Substitutions in a minibinder against an Acinetobacter baumannii BspA family protein

The target is a BspA family leucine-rich repeat surface protein from Acinetobacter baumannii.

Target sequence: NKPINDWDIRNVLSFRGFMQGATSFNQDLSTWPAKFNVNSDIADVSAAPNWSTENYDQYLNALWLDVGTTRQNEWATGTSPRTIYALAKRSAASQAAVSGLIGAGWTIVDGGLV

Starting minibinder sequence: SPPIPFVIDFGNAVKDDQAAYDFLGEWLARLQKAKTVEEFDAVVERMQKALKAFNRKHGADLPVKVERVPQ

Predicted complex (target, then binder):
């Protein structure tokens, strides 16, 4: 299972269909949020149906660090739909990130708290 | 030169297939190295030929589409 966490995604503006049907996918994508184009529709990046709670937590935490701190101004002026679609469940470890993202205007649809 | 933004419709292409992941990762890197519209379009054409060969070799039907975002 070769990791995809070092893919160059800087110019990708849509990930439509990326994880549809990826029932065995369970990789760490916490390096991706710092690389997203702030105009990108990233909703489907998190859609792997059996993604572990730990990997989903880490993704959410990395995304909030980028949205709320590192590239806050860039995301604020970007055109991303700011939507997360996931089937995975999250834990309390990412609850601050989810609250921060919602406060920054993101819509999160996921499997909920474990 | 300015980056050439694009959309990818993966079309269900990444169904637990490491060969498909490897194919996509390689071509994403090539698409992002293109510095002109002509280079980008040439990479897309080569990617589509490689996709047909990939589908034939692996018995797959990946319907991956790449489109430039109009500037």
């Amino acid at each position: 299972n070769k990791p995809i966490n070092d893919w160059d995604i800087r110019n990708v503006l849509s990930f439509r269909g990326f994880m549809q049907g990826a029932t065995s996918f369970n990789q760490d994508l916490s390096t991706w949020p710092a690389k997203f184009n702030v105009n990108s529709d990233i909703a489907d990046v998190s859609a792997a149906p059996n993604w572990s709670t730990e990997n989903y937590d880490q993704y959410l935490n990395a995304l909030w660090l980028d949205v709320g701190t590192t590239r806050q101004n860039e995301w604020a002026t970007g055109t991303s739909p700011r939507t997360i679609y996931a089937l995975a469940k999250r834990s309390a470890a990412s609850q601050a990130a989810v609250s921060g993202l919602i406060g920054a205007g993101w819509t999160i649809v996921d499997g909920g708290l474990v | 030169s300015p980056p050439i933004p694009f959309v990818i419709d993966f079309g269900n292409a990444v169904k637990d297939d490491q060969a498909a992941y490897d194919f996509l990762g390689e071509w994403l890197a090539r698409l992002q190295k293109a510095k002109t519209v002509e280079e980008f379009d040439a990479v897309v054409e080569r990617m589509q030929k490689a996709l047909k060969a990939f589908n034939r070799k692996h018995g797959a039907d990946l319907p991956v589409k790449v489109e430039r975002v109009p500037q």

Every structure and outcome described here is a computational prediction rather than a measurement.

(1) P5L, in a loop near the binder's N terminus, gives a far better predicted binder than the starting design. Proline rests against target L13 alone, whereas leucine reaches both N11 and L13. Nearby, binder I8 gains a contact with target V12 and a backbone hydrogen bond to R16, although contacts with target K2 and A22 lapse elsewhere. The longer nonpolar side chain may cover this patch better and help seat the strand that follows. This variant becomes the template, the design on which further substitutions are made.

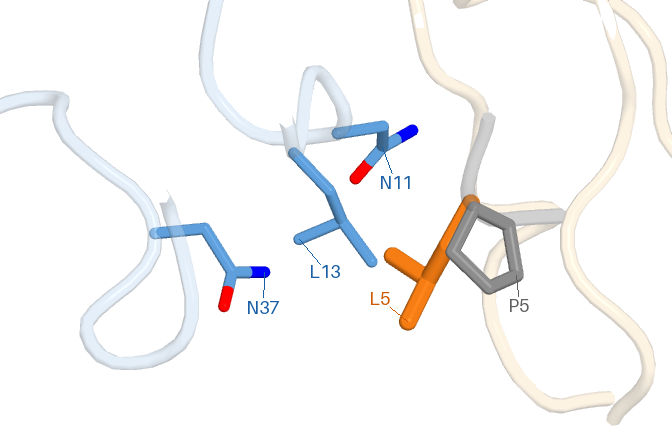
P5L beside target N11, L13 and N37, with the old side chain in gray, the new one in orange and target residues in blue. Here and below, any dashes link polar atoms that lie close in one sampled model; the text goes by what most predictions agree on, which may be fewer bonds.

(2) F10P, in the loop after the binder's first strand, ranks far lower than the template. F10 lies against target F15, R16, G17 and F18 and forms a backbone hydrogen bond with R16. With proline, the binder cannot be placed reliably. Proline has neither an aromatic ring nor a backbone NH, and it restricts the chain, so both packing and backbone pairing probably suffer. F10 is retained.

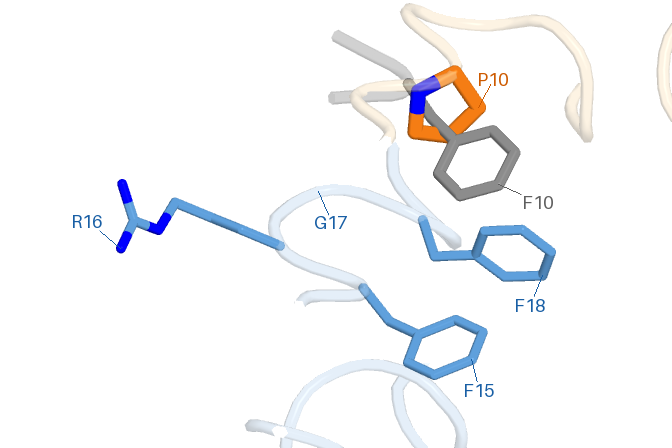
F10P with target F15, R16, G17 and F18.

(3) L24M/Q32W, both in the binder's first helix, is predicted to be severely damaging. In the template, L24 touches target W7, while Q32 sits against target D8 and N11 and hydrogen-bonds to their backbone. The variant yields no dependable binding geometry. A bulky indole may fit poorly where glutamine's amide meets the target backbone, but its effect cannot be separated from that of the methionine. Neither substitution is kept.

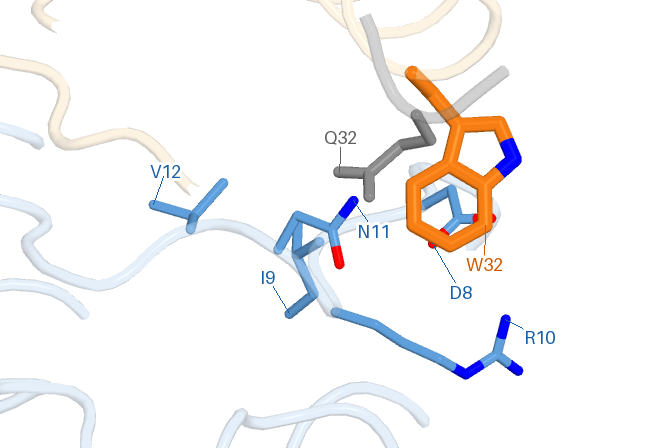
Q32W with target D8, I9, R10, N11 and V12.

(4) L24A comes out far behind in the prediction. Binder L24 extends from the first helix to target W7, and with alanine there the binder's placement becomes uncertain. A methyl group is probably too short to reach the indole, which suggests that this nonpolar contact matters. The template keeps its leucine.

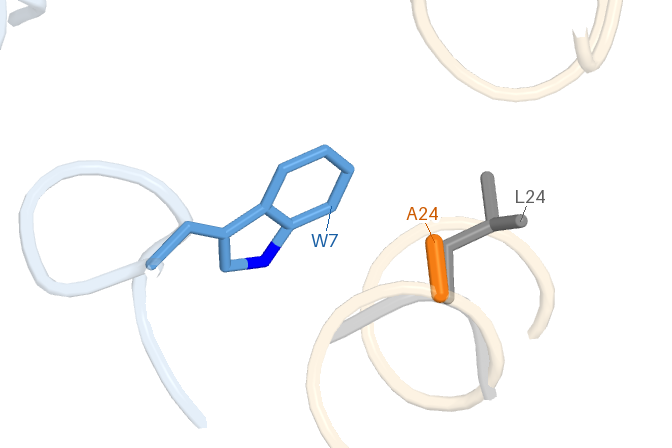
L24A near target W7, with the variant superimposed on the template's pose.

(5) Y21R, also in the first helix, is a poorer predicted binder. Tyrosine lies against target I4, W7 and F25, and arginine exchanges that packing for a hydrogen bond to target N1. Binder D16 gains hydrogen bonds to target T23 and S24, but binder I8 loses its backbone pairing with target S14 and R16. A flexible, charged side chain appears ill suited to this hydrophobic patch, and the variant is dropped.

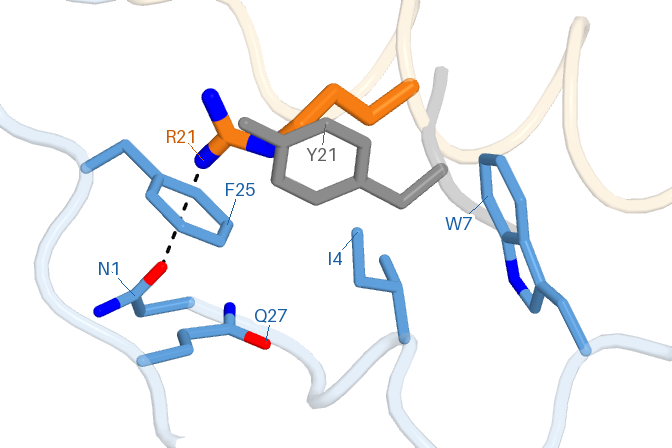
Y21R among target N1, I4, W7, F25 and Q27.

(6) L5N ranks lower than the template. Asparagine still touches target L13 but, like the original proline, does not rest on N11. Farther away, binder D16 trades target F25 for A22 and T23. Both comparisons at position 5 are consistent with a benefit from a nonpolar side chain that spans target N11 and L13, and leucine stays.

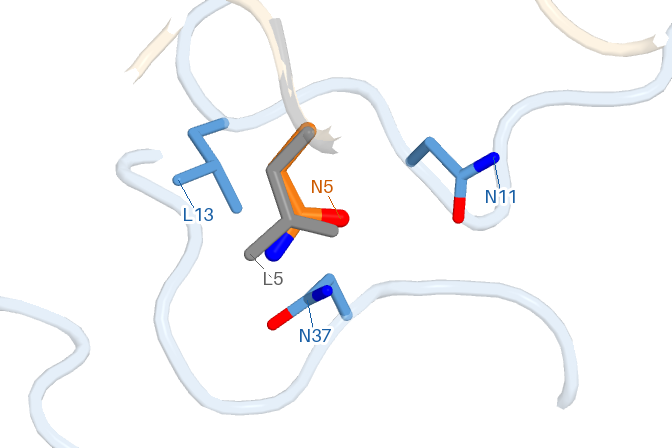
L5N beside target N11, L13 and N37.

(7) Y21F is predicted to be advantageous. Phenylalanine preserves the contacts with target I4, W7 and F25, adds M19 and Q27, and hydrogen-bonds through its backbone to W7. Among the surrounding adjustments, binder V14 moves from target F18 to M19, and binder D16 bonds to target Q27 instead of the F25 backbone. Without a hydroxyl that needs water or a polar partner, the ring may settle more fully into the patch. Y21F joins P5L in the template.

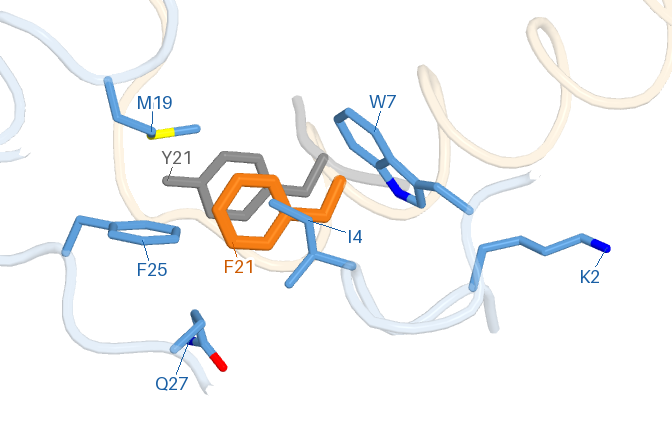
Y21F among target K2, I4, W7, M19, F25 and Q27.

(8) V7K, in the binder's first strand, ranks about level with the template. Lysine contacts target L13 and S14 just as valine does, presumably through the hydrocarbon part of its side chain. Changes elsewhere are mixed, with binder F10 gaining packing against target R16 and G17 while leaving W7. The substitution is not carried forward.

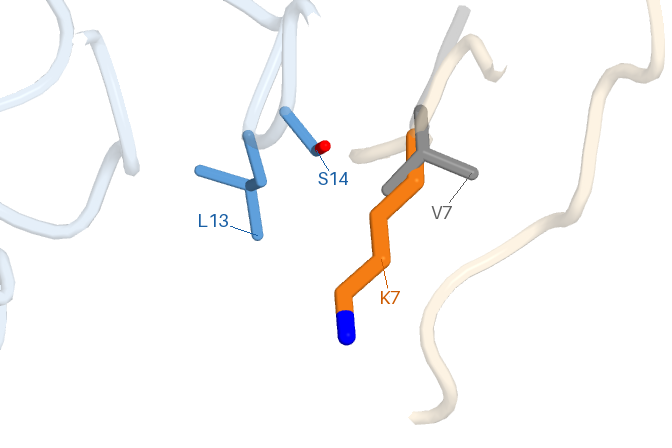
V7K next to target L13 and S14.

(9) G11K is predicted to be tolerated, with no clear gain or loss. This loop glycine only grazes target R16, and lysine makes similarly marginal contact with R16 and G17. The position seems to have room for a long side chain but little for it to engage. The template is unchanged.

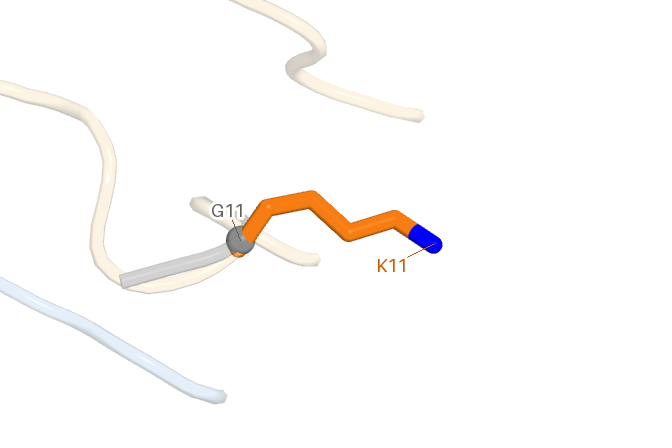
G11K, with no target residue near enough to be shown.

(10) V7N/D22E comes out ahead in the prediction. On the binder's strand, asparagine gives up valine's contact with target L13 but stays against S14 and adds a hydrogen bond to it. In the first helix, D22 touches target N1 and bonds to the K2 backbone, whereas E22 only brushes N1. Pairing an amide with the serine hydroxyl is a plausible source of the gain, but neither substitution is tested alone. Both enter the template.

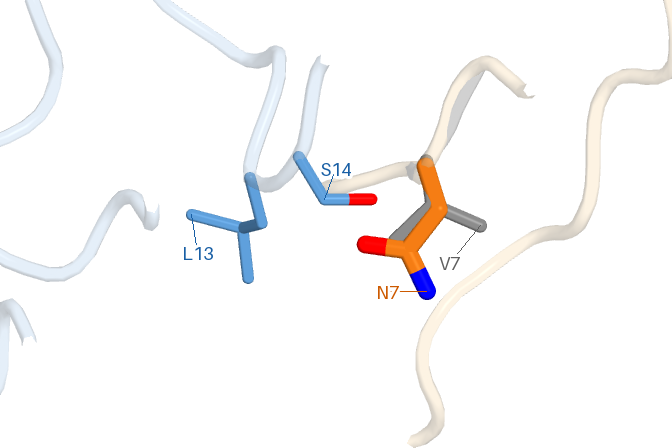
V7N next to target L13 and S14.

(11) D9E, in the first strand, gives a poorer predicted binder. Either acidic residue lies against target R16. In the adjoining binder loop, F10 gains a contact with target G17, while N12 loses its backbone hydrogen bond to that residue. Since the charge is the same, the extra methylene may be nudging the loop out of position. D9 is retained.

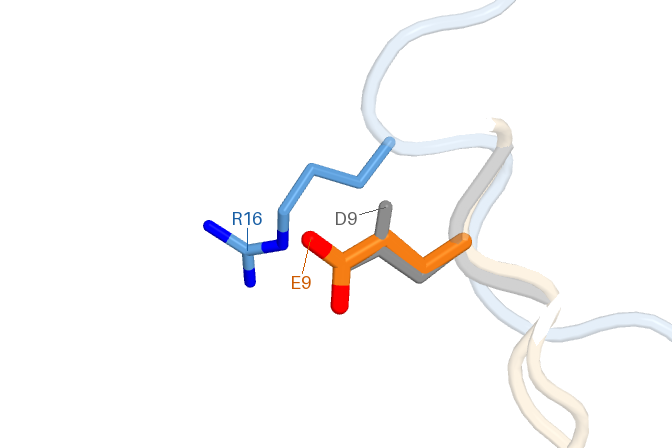
D9E alongside target R16.

(12) E38A, in the binder's second helix, leaves the ranking essentially unchanged. Neither glutamate nor alanine makes a persistent contact with the target, and both suit a helix, which may explain the neutral result. The substitution is not adopted.

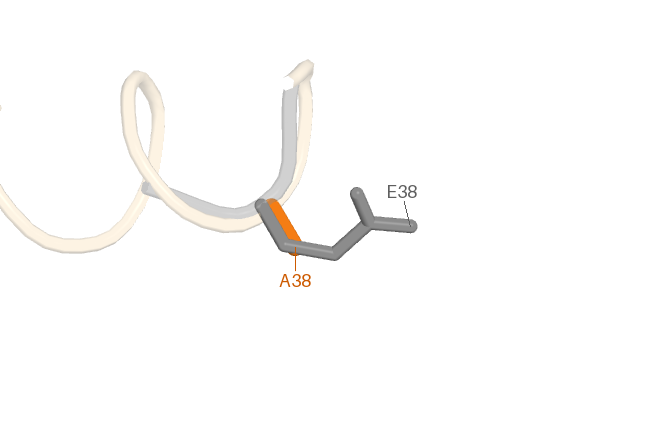
E38A, with no target residue close enough to appear.

(13) D17L, in the loop before the first helix, ranks far lower. Neither side chain engages the target steadily, so direct contacts do not explain the result. Elsewhere, binder K15 gains hydrogen bonds to the backbone of target G17 and Q20, while binder N7 and N12 lose theirs to target S14 and G17, and binder F10 leaves target W7. Aspartate may help shape the loop or the start of the helix. It remains in the template.

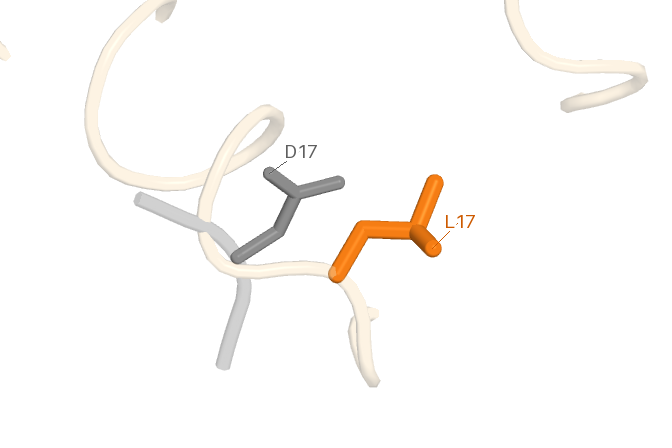
D17L, without any target residue in drawing range.

(14) N7K/F10P is a far poorer predicted binder. Lysine touches target S14 without asparagine's hydrogen bond. Proline keeps only target F18, losing W7, F15 and the backbone bond to R16, and binder I8 and D9 also lose interactions with R16. F10P alone is severely damaging in variant 2, making it the likelier cause, although N7K may contribute. The pair is discarded.

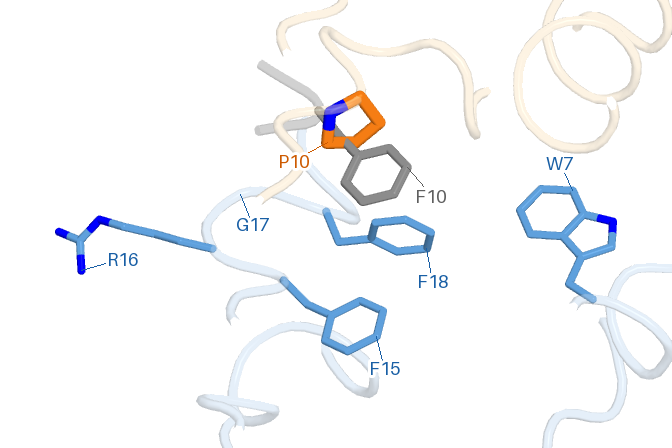
F10P with target W7, F15, R16, G17 and F18.

(15) N12A is predicted to be highly damaging. In the loop after the strand, binder N12 forms a backbone hydrogen bond with target G17 and both touches and hydrogen-bonds to Q20. Alanine retains only a glancing contact with Q20. Binder F21 picks up target F18 and A22, but binder F10 and V14 lose target W7 and M19, respectively. The asparagine amide probably helps fasten this loop to the target, and it is kept.

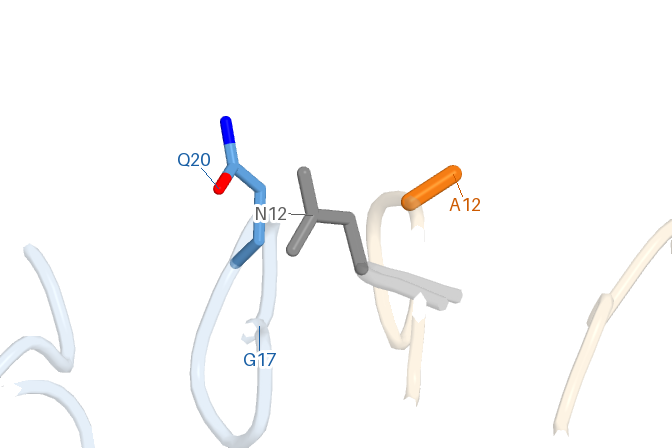
N12A near target G17 and Q20.

(16) F6D, in the first strand, falls far behind the template. Binder F6 pairs through its backbone with target N11 and L13 and lies against N11 and V12. The prediction finds no reliable arrangement for the variant. Aspartate removes a large nonpolar surface, brings a charge near target V12 and favors strands less, any of which could undermine the pairing. F6 stays.

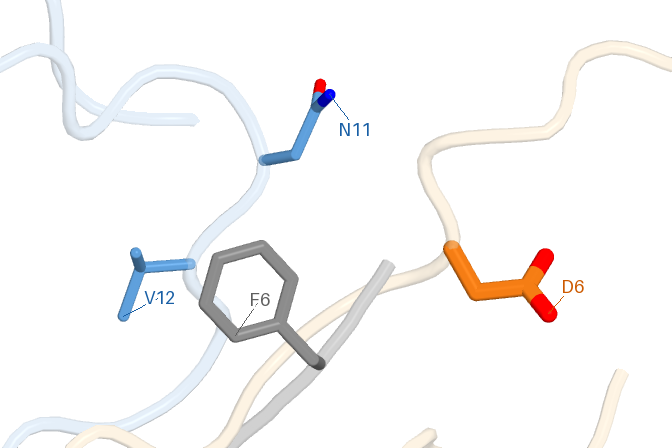
F6D near target N11 and V12, with the variant superimposed on the template's pose.

(17) I4Y, in the binder's N-terminal loop, ranks far lower. Both residues merely skim target N11, so the local contacts offer no explanation. Farther off, the first helix gains contacts with target N1 and K2, while binder F10, N12 and V14 lose interactions with target W7, G17 and M19, respectively. The effect may therefore be indirect. The template retains isoleucine.

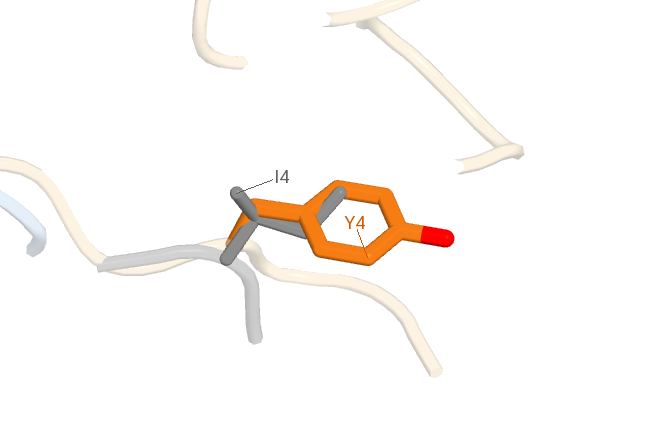
I4Y, with no target residue near enough to be drawn.

(18) I8W, in the first strand, is a poorer predicted binder. Tryptophan preserves isoleucine's contact with target V12 and its backbone bonds to S14 and R16, and it also reaches target W7. However, binder F10 loses that same W7, and binder N7 and N12 lose hydrogen bonds to target S14 and G17. The large ring may gain its contact by displacing its neighbors. It is not adopted.

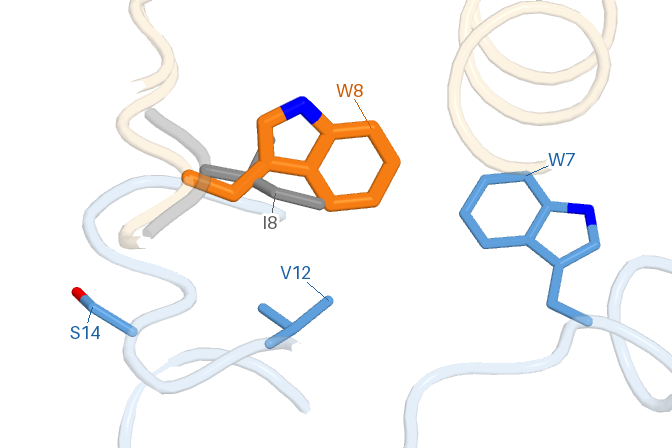
I8W with target W7, V12 and S14.

(19) F10P/Q32N comes out far behind in the prediction. Proline again touches only target F18. The shorter amide at binder position 32 still hydrogen-bonds to target N11 and the D8 backbone, but loses the N11 backbone bond and glutamine's packing. The binder shifts on the target, and its strand loses interactions with target V12, S14 and R16. F10P could account for the decline, leaving the effect of Q32N unresolved. Neither is kept.

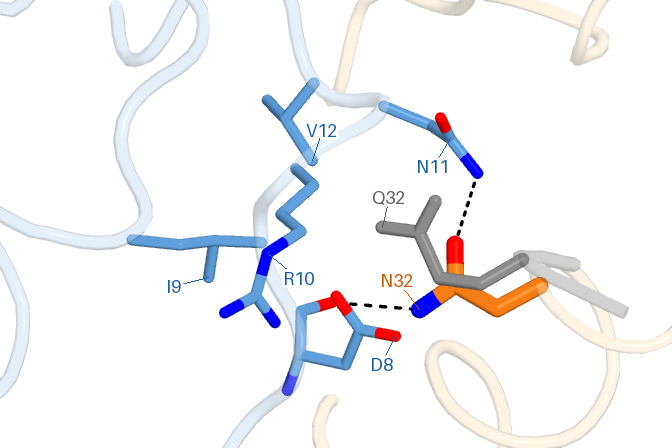
Q32N with target D8, I9, R10, N11 and V12.

The best design is variant 10, which carries P5L/V7N/Y21F/D22E. It ranks far higher than the starting design, and its interface is predicted with confidence.

Final sequence: SPPILFNIDFGNAVKDDQAAFEFLGEWLARLQKAKTVEEFDAVVERMQKALKAFNRKHGADLPVKVERVPQ

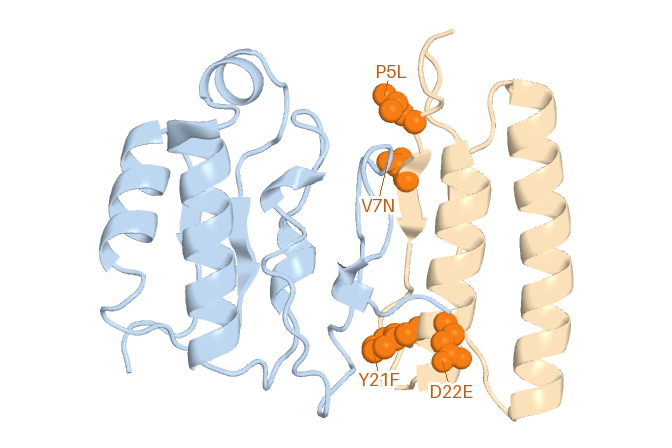
The final complex, with the target in pale blue, the binder in pale orange and side chains that differ from the start as orange spheres.

Against this target, the predictions favor a binder strand whose backbone pairs with target N11, L13, S14 and R16 through binder F6 and I8, with F10 and N12 extending the pairing as far as target G17. Along this stretch they prefer leucine at position 5, phenylalanine at 6 and 10, isoleucine over tryptophan at 8, aspartate over glutamate at 9, and an asparagine at 12 that bonds to target Q20. Position 7 is more permissive, and its asparagine, which bonds to target S14, is shown to be favored only in combination with D22E.

The other modelled anchor is the hydrophobic surface around target W7, which binder F10, F21, L24 and L28 cover together. At position 21, phenylalanine is preferred to tyrosine, and tyrosine to arginine, while position 24 appears to need more bulk than alanine offers. Binder Q32 adds hydrogen bonds to target D8 and N11, although no variant isolates its contribution.

The predictions argue against proline at binder position 10, charged replacements for the rings at 6 and 21, and truncation of N12 or L24. Limited contact with the target does not make a position safe to change: G11K and E38A are predicted to be tolerated, but I4Y and D17L to be severely damaging.